# Fitting a nanobody to the helices and tail of FlgB

How does one binder satisfy greasy side chains, charged groups and bare backbone at once? That is the problem posed by FlgB, a flagellar basal body rod protein, here from Acidobacteriota. Its helices mix leucines and methionines with charged residues that are costly to bury unpaired, while its N-terminal tail offers backbone hydrogen bonds.

Target sequence: MTQPSVTLNSLEAYLRLTSMREQVVTGNMANIDTPGYHTRDIDFSTELNRFLDAGSGDATVGATQQLHPASYEVASLLQRPDGNNVDLDREGTLLAELQLQHEMGVQLIKDRFHMILTAINGGGQ

Starting nanobody: QLQLVESGGGLVQAGGSMRLSCAASRNIINYQVGWHRQAPGKQRELVAKIMFTLTLYADSVKGRFTISRDNTKNTVYLQMNSLKVEDTAVYYCAAQRGSSDLQYWGQGTQVTVSS

The predicted pose of the binder on its target:
Amino acid sequence: MTQPSVTLNSLEAYLRLTSMREQVVTGNMANIDTPGYHTRDIDFSTELNRFLDAGSGDATVGATQQLHPASYEVASLLQRPDGNNVDLDREGTLLAELQLQHEMGVQLIKDRFHMILTAINGGGQ
Amino acid sequence: QLQLVESGGGLVQAGGSMRLSCAASRNIINYQVGWHRQAPGKQRELVAKIMFTLTLYADSVKGRFTISRDNTKNTVYLQMNSLKVEDTAVYYCAAQRGSSDLQYWGQGTQVTVSS
Repeated sequence: MTQPSVTLNSLEAYLRLTSMREQVVTGNMANIDTPGYHTRDIDFSTELNRFLDAGSGDATVGATQQLHPASYEVASLLQRPDGNNVDLDREGTLLAELQLQHEMGVQLIKDRFHMILTAINGGGQ
Repeated sequence: QLQLVESGGGLVQAGGSMRLSCAASRNIINYQVGWHRQAPGKQRELVAKIMFTLTLYADSVKGRFTISRDNTKNTVYLQMNSLKVEDTAVYYCAAQRGSSDLQYWGQGTQVTVSS
């Protein structure tokens, strides 16, 4: 399978998935003291690929698909006696990585805009 | 400190194919990596970029060039098919992290397409 080319829909899906995963991570952190709480996450690459594959049909991504990523319980974390398995160091690291992912997506949008401007101004060939 | 080394350039006939490689001195999984080219007397232009599973191509190369990444080898590739004389340029690899304004550049590799 060839990788999908960057489109506005693919960039939007990337940024929305990053934001949704961030919401899951901040929810985990908010539940650090909740007895029995199990850490949740989203498999970013799997969900992005599922979205992009679903949008490859005859219709636009916005018309036929809404982004509904599956979350899952993270199993291999140390569980405290109250049943809570949230690891703040893990969640903090993941939040920093998500901020980096968001910045990279914004930069890719800037690069696409720059390519369009170069083509319009007739400076490229 | 990141170092990039391009390879794979050379002389090729129009209609031919060539693959460029950009080897990085360390893991580049969290980098945007792109190929730029500069023909004599022209401004450097972004040709292709890869970030995660997303790819961006200049319209002039879309459908002919494919960017890919092998994270186990810290290497980014540019597969160039259906080469045209106007693809003749020095091709540069560049890498950037989203949390930094710093771009790291390779020294470039010459690609010459003969008619």

Residues are numbered sequentially along each chain, not by an antibody scheme. Nothing here is measured in a lab: structures and outcomes alike come from a prediction model. Each candidate is compared with the working design, the best so far.

## CDR2 and CDR3 against the helices

Binder Ile50 has no steady target contact, and Thr53 grazes FlgB's Leu48 and Asn49. If you try Ile50Tyr/Thr53Glu, what do you anticipate for binding?

Prediction: a decline. The model cannot place this candidate reliably, and neither change can be singled out.

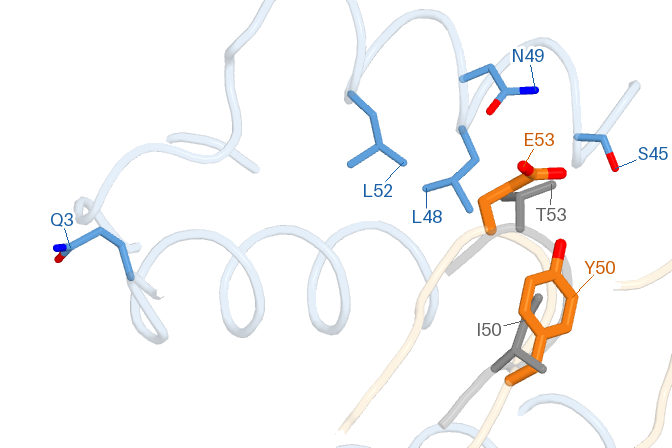
Ile50Tyr/Thr53Glu, with old side chains gray, new ones orange, and target Gln3, Ser45, Leu48, Asn49 and Leu52 blue. In every panel, a dashed line is a polar contact in that particular model; the discussion ignores those that don't recur across predictions.

Binder Lys49 rests on target Leu108 and forms a salt bridge with Asp111, while binder Gly98 skims target Leu100, Glu103 and Met104. How would you describe the impact of Lys49Tyr/Gly98Tyr?

Prediction: negative, most likely. The pose becomes uncertain, perhaps through loss of the charge pair, crowding where glycine sat, or both.

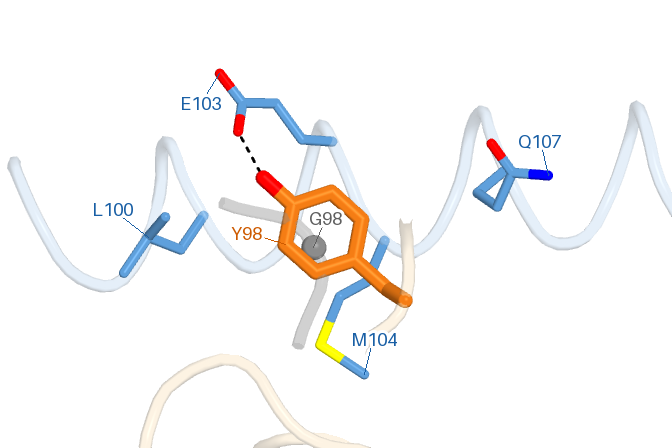
Gly98Tyr beside target Leu100, Glu103, Met104 and Gln107.

Now take that lightly touching glycine alone. Is Gly98Pro affinity-enhancing, affinity-reducing or affinity-neutral?

Prediction: affinity-reducing. No dependable complex emerges. Proline restricts the backbone and may forbid a shape CDR3 needs.

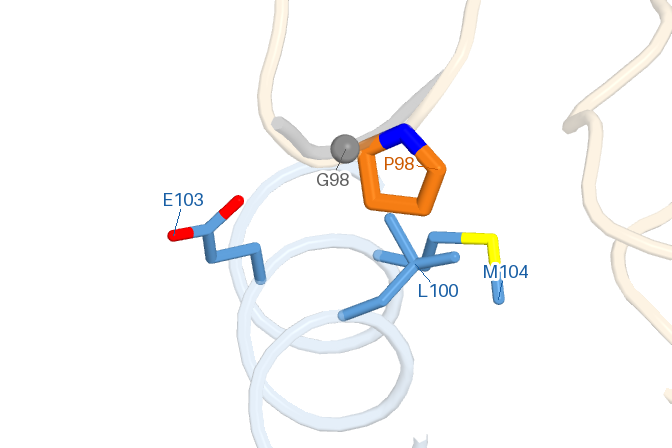
Gly98Pro laid onto the working design's pose, with target Leu100, Glu103 and Met104.

## CDR2 beside the N-terminal tail

Binder Tyr57 only brushes target Ser5 and Met115. What would you expect from Tyr57Phe?

Prediction: a large improvement. Phe57 lies against target Gln3 and Pro4, and its backbone hydrogen-bonds to Ser5. The binder's framework also engages Gln3, through Thr66 packing and an Ile67 backbone hydrogen bond. Removing the hydroxyl plausibly lets the tail settle closer. This candidate becomes the working design.

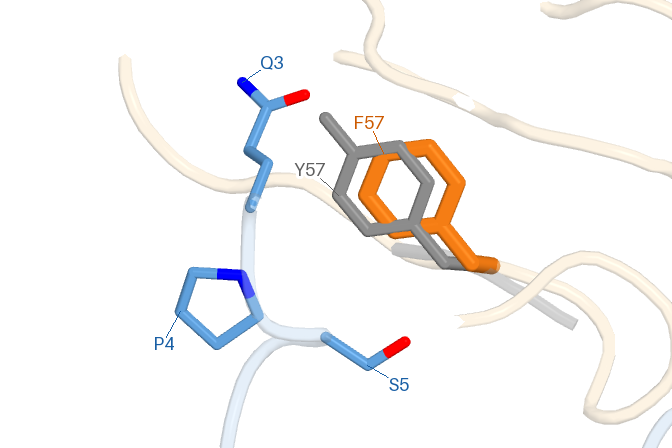
Tyr57Phe with target Gln3, Pro4 and Ser5.

## Across the three loops

With Phe57 in place, binder Gly98 still skims target Leu100, Glu103 and Met104. What impact does Gly98Pro have here?

Prediction: strongly negative, most likely. The pose is again unreliable, suggesting that better tail contacts cannot offset a constrained CDR3.

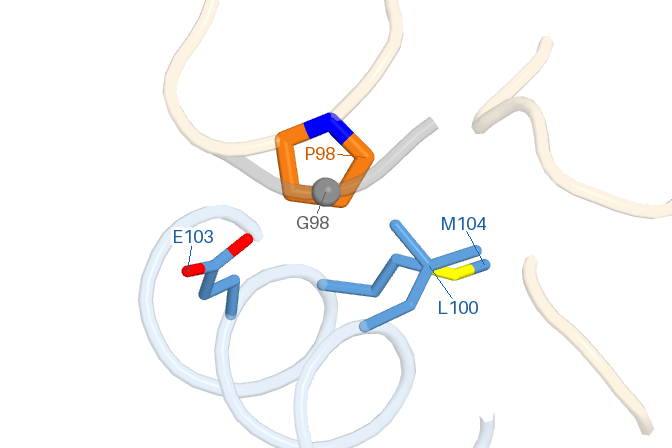
Gly98Pro near target Leu100, Glu103 and Met104.

In CDR2, Leu54 sits against target Val6 and Tyr14. Does Leu54Ala enhance affinity, reduce it or leave it alone?

Prediction: sharply affinity-reducing. The model finds no convincing arrangement. Alanine is probably too short to fill the space between tail and helix.

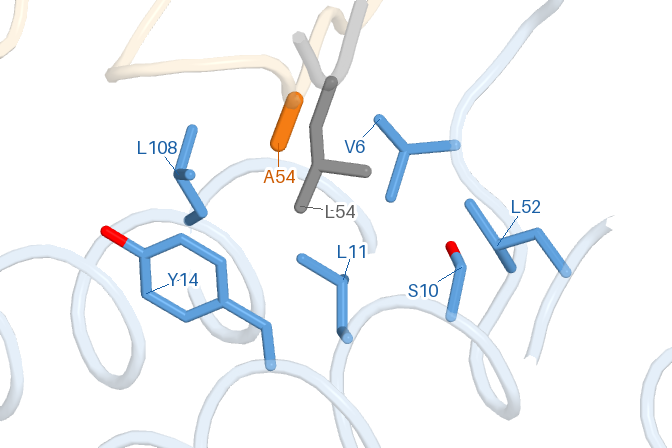
Leu54Ala among target Val6, Ser10, Leu11, Tyr14, Leu52 and Leu108.

In CDR1, Asn30 just reaches target Met104. What outcome do you anticipate for Asn30Glu?

Prediction: a large decline. There is no trustworthy pose, and so faint an original contact explains little. Repulsion from target Glu97 is one possibility.

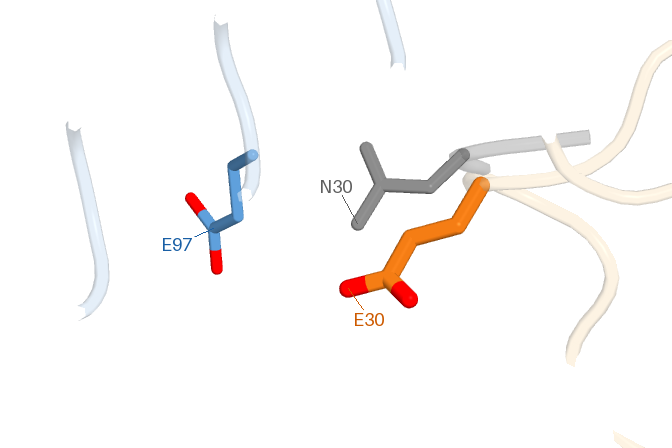
Asn30Glu with target Glu97.

Binder Thr55 hydrogen-bonds to the backbone of target Pro4 and pairs backbone to backbone with Val6. How does Thr55Tyr affect binding?

Prediction: negligibly, most likely. Tyrosine keeps the Val6 bond and trades the Pro4 bond for packing against target Gln3, apparently an even exchange. Thr55 stays.

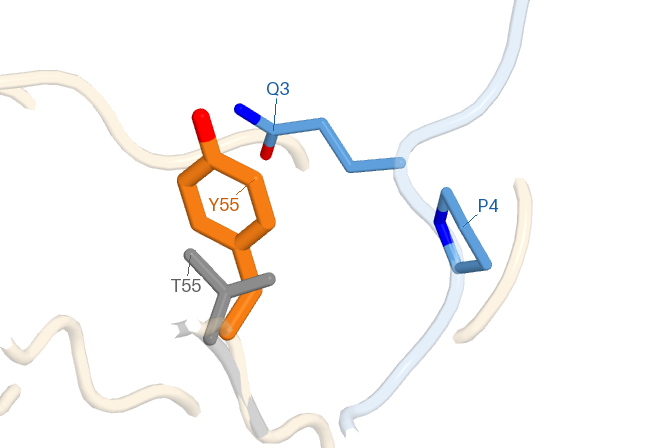
Thr55Tyr alongside target Gln3 and Pro4.

Gln32 in CDR1 contacts target Met104 and Gln107, hydrogen-bonding to the Met104 backbone, while binder Lys49 meets target Leu108 and Asp111. How would you categorise Gln32Gly/Lys49Ser?

Prediction: strongly affinity-reducing. The nanobody no longer docks convincingly. Both changes strip away contacting side chains, so this candidate alone cannot apportion the loss.

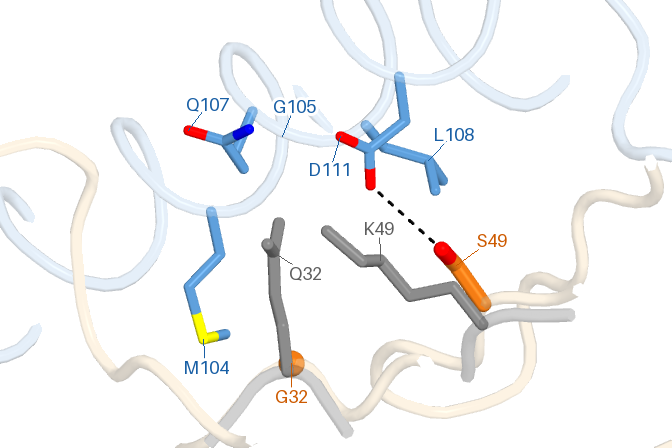
Gln32Gly/Lys49Ser facing target Met104, Gly105, Gln107, Leu108 and Asp111.

Binder Leu56 nestles among target Val6, Leu108, Asp111, Arg112 and Met115. If you try Leu56Tyr, what happens to binding?

Prediction: a large decline. The placement turns doubtful. A space this enclosed probably cannot take a bigger, rigid ring with a polar tip.

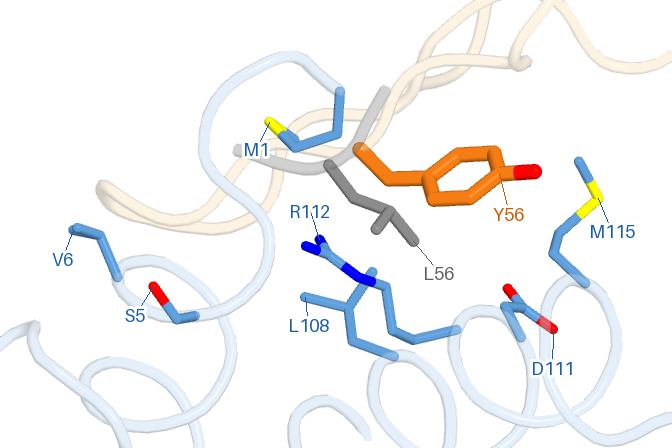
Leu56Tyr amid target Met1, Ser5, Val6, Leu108, Asp111, Arg112 and Met115.

## CDR3 and the strand along the tail

Ser99 in CDR3 leans on target Glu103. How would you describe the impact of Ser99Thr?

Prediction: negligible, most likely. Threonine touches target Gln107 as well as Glu103, but the added contact seems to be worth little. The change is not kept.

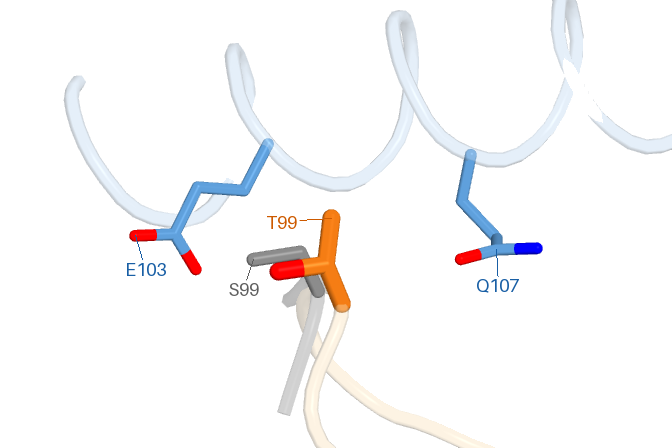
Ser99Thr next to target Glu103 and Gln107.

Binder Thr55 bonds to target Pro4 and Val6, whereas Gln96 in CDR3 hardly meets target Met104 and Gln107. Is Thr55Gly/Gln96Tyr enhancing, reducing or neutral?

Prediction: strongly affinity-reducing. Gly55 makes backbone hydrogen bonds with Pro4 and Val6, but Tyr96 finds no steady partner. Binder Phe52 shifts from target Ser45 and Leu48 to Tyr14 and Gln101, binder Gln32 loses target Gln107, and binder Lys62 approaches the like-charged target Arg112. Repulsion and a floppier strand may contribute, though neither change is isolated.

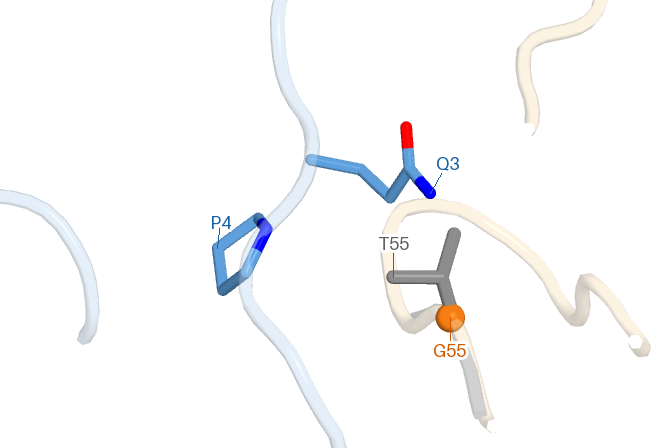
Thr55Gly with target Gln3 and Pro4.

Return to binder Ser99, resting against target Glu103. What do you anticipate from Ser99Arg?

Prediction: essentially no change. Despite their opposite charges, arginine only grazes Glu103 and forms no salt bridge, perhaps because both are well solvated. Binder Gln32 and Leu56 lose contact with target Gln107 and Val6, respectively. The working design keeps serine.

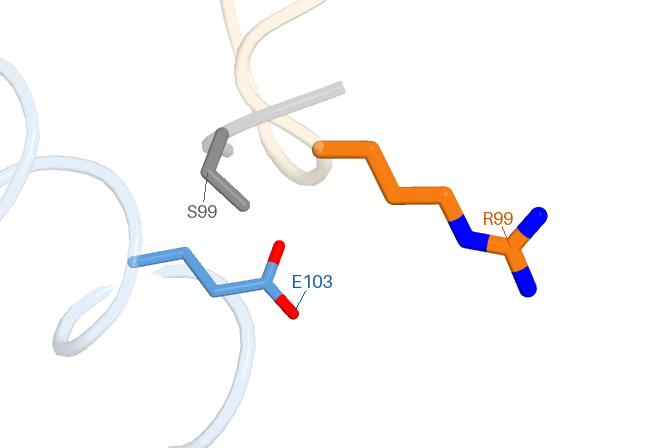
Ser99Arg near target Glu103.

Binder Thr55 holds the tail at Pro4 and Val6, and binder Arg97 lies against target Leu100. What is the impact of Thr55Glu/Arg97Glu?

Prediction: strongly negative, most likely. The model cannot settle on a complex. Added negative charge may sit badly near the target's acidic residues, but either change could be responsible.

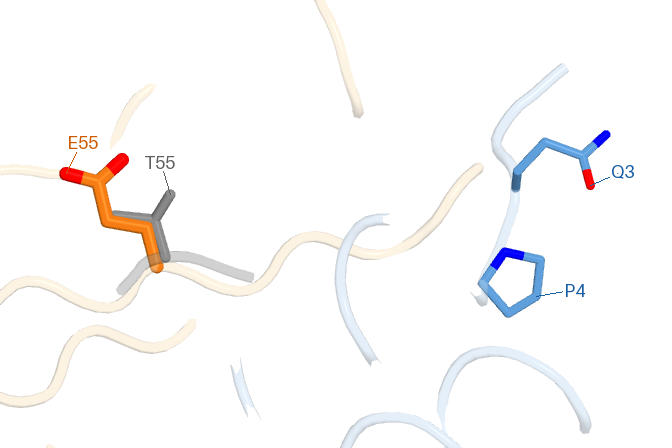
Thr55Glu beside target Gln3 and Pro4.

## CDR1 against the helix

Binder Gln32 touches target Met104 and Gln107, with a hydrogen bond to the Met104 backbone. How would you categorise Gln32Gly by itself?

Prediction: affinity-enhancing. Glycine scarcely reaches Met104, but CDR2's contacts rearrange. Binder Phe52 exchanges target Ser45 and Leu48 for Tyr14 and Gln101, binder Thr53 gains a hydrogen bond to target Asn49, and binder Met51 loses target Gly105. Removing bulk may let the nanobody seat better, although the same Phe52 shift accompanies the decline with Thr55Gly/Gln96Tyr and cannot be the whole explanation.

Gln32Gly joins the working design. It also points to Lys49Ser as the damaging half of the earlier pair.

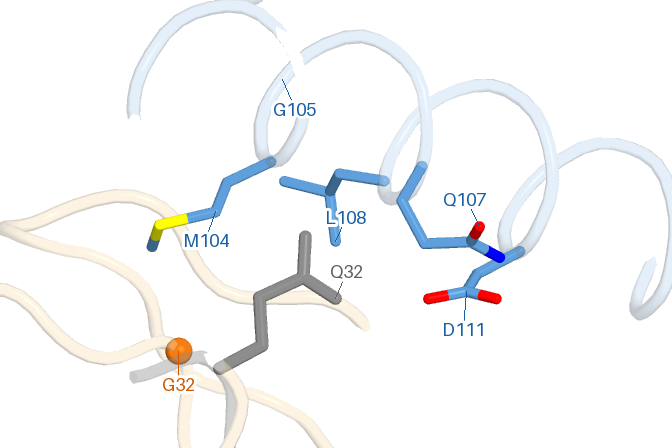
Gln32Gly opposite target Met104, Gly105, Gln107, Leu108 and Asp111.

## Where the tail meets the helices

Binder Phe57 now rests on target Gln3, with its backbone bonded to Ser5. What would you expect from Phe57Leu?

Prediction: essentially no change. Leucine preserves both contacts, suggesting that a nonpolar side chain suffices, with or without a ring. Phe57 stays.

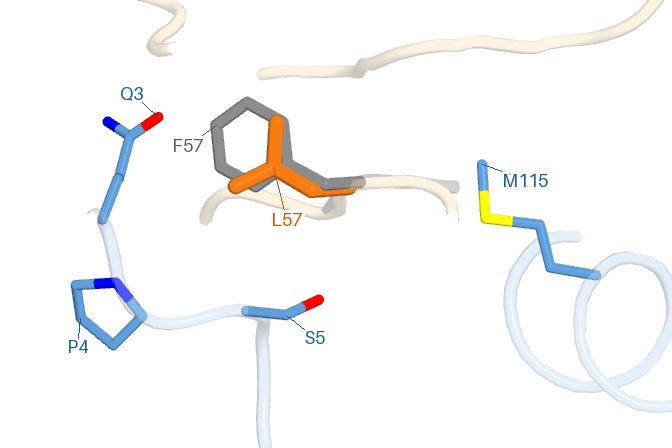
Phe57Leu with target Gln3, Pro4, Ser5 and Met115.

Binder Leu54 now contacts target Val6, Tyr14, Leu48, Leu52 and Leu108, while binder Ser99 only brushes target Glu103. How would you describe the impact of Leu54Phe/Ser99Asn?

Prediction: positive, most likely. Phe54 fits against target Val6, Ser10, Leu11 and Tyr14, Asn99 against Glu103, and binder Lys49 gains packing with target Asp111. Binder Phe52, Thr53 and Leu56 give up their respective contacts with target Gln101, Asn49 and Val6. The larger ring may fill its space better, consistent with alanine's poor showing, but the credit cannot be divided. Both changes are kept.

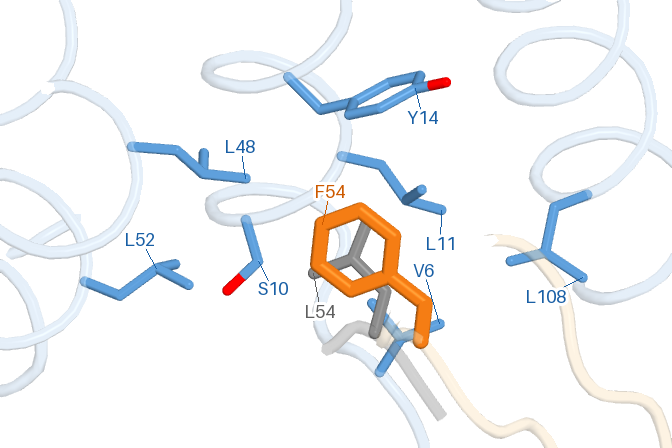
Leu54Phe among target Val6, Ser10, Leu11, Tyr14, Leu48, Leu52 and Leu108.

## The whole interface

The best design carries Gln32Gly/Leu54Phe/Tyr57Phe/Ser99Asn. It is predicted to bind far better than the start, with a confidently modelled interface.

Final sequence: QLQLVESGGGLVQAGGSMRLSCAASRNIINYGVGWHRQAPGKQRELVAKIMFTFTLFADSVKGRFTISRDNTKNTVYLQMNSLKVEDTAVYYCAAQRGNSDLQYWGQGTQVTVSS

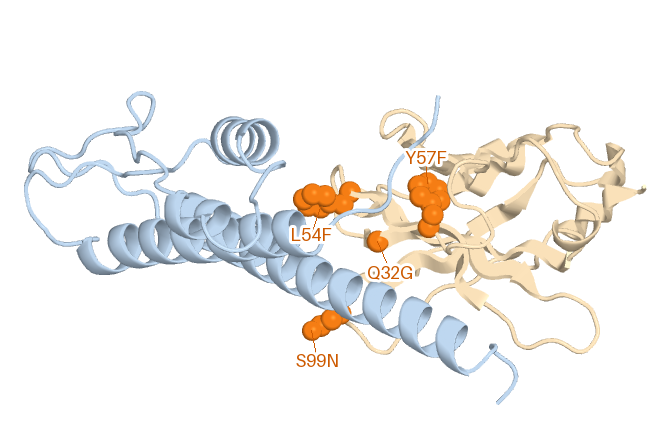
The final complex, with FlgB pale blue, the nanobody pale orange and side chains that differ from the start as orange spheres.

The predictions favor a hydrophobic CDR2 at the heart of the interface. Binder Met51, Phe52 and Phe54 gather around target Tyr14, while binder Leu56 covers target Leu108 and Met115, helped at Met115 by framework Leu46. Beside them, binder Lys49 supplies a positive partner for target Asp111.

Along FlgB's tail, they favor backbone hydrogen bonds from binder positions 55, 57 and 67, with phenylalanine or leucine at 57 in place of tyrosine. Glycine suits binder positions 32 and 98. Position 55 accepts threonine or tyrosine, and 99 tolerates several polar side chains.

The predictions argue against removing the binder's Lys49, shrinking 54 to alanine, or putting tyrosine at 56 or proline at 98. Added glutamate also deserves caution: every candidate that introduces it fares worse, though only Asn30Glu tests it alone.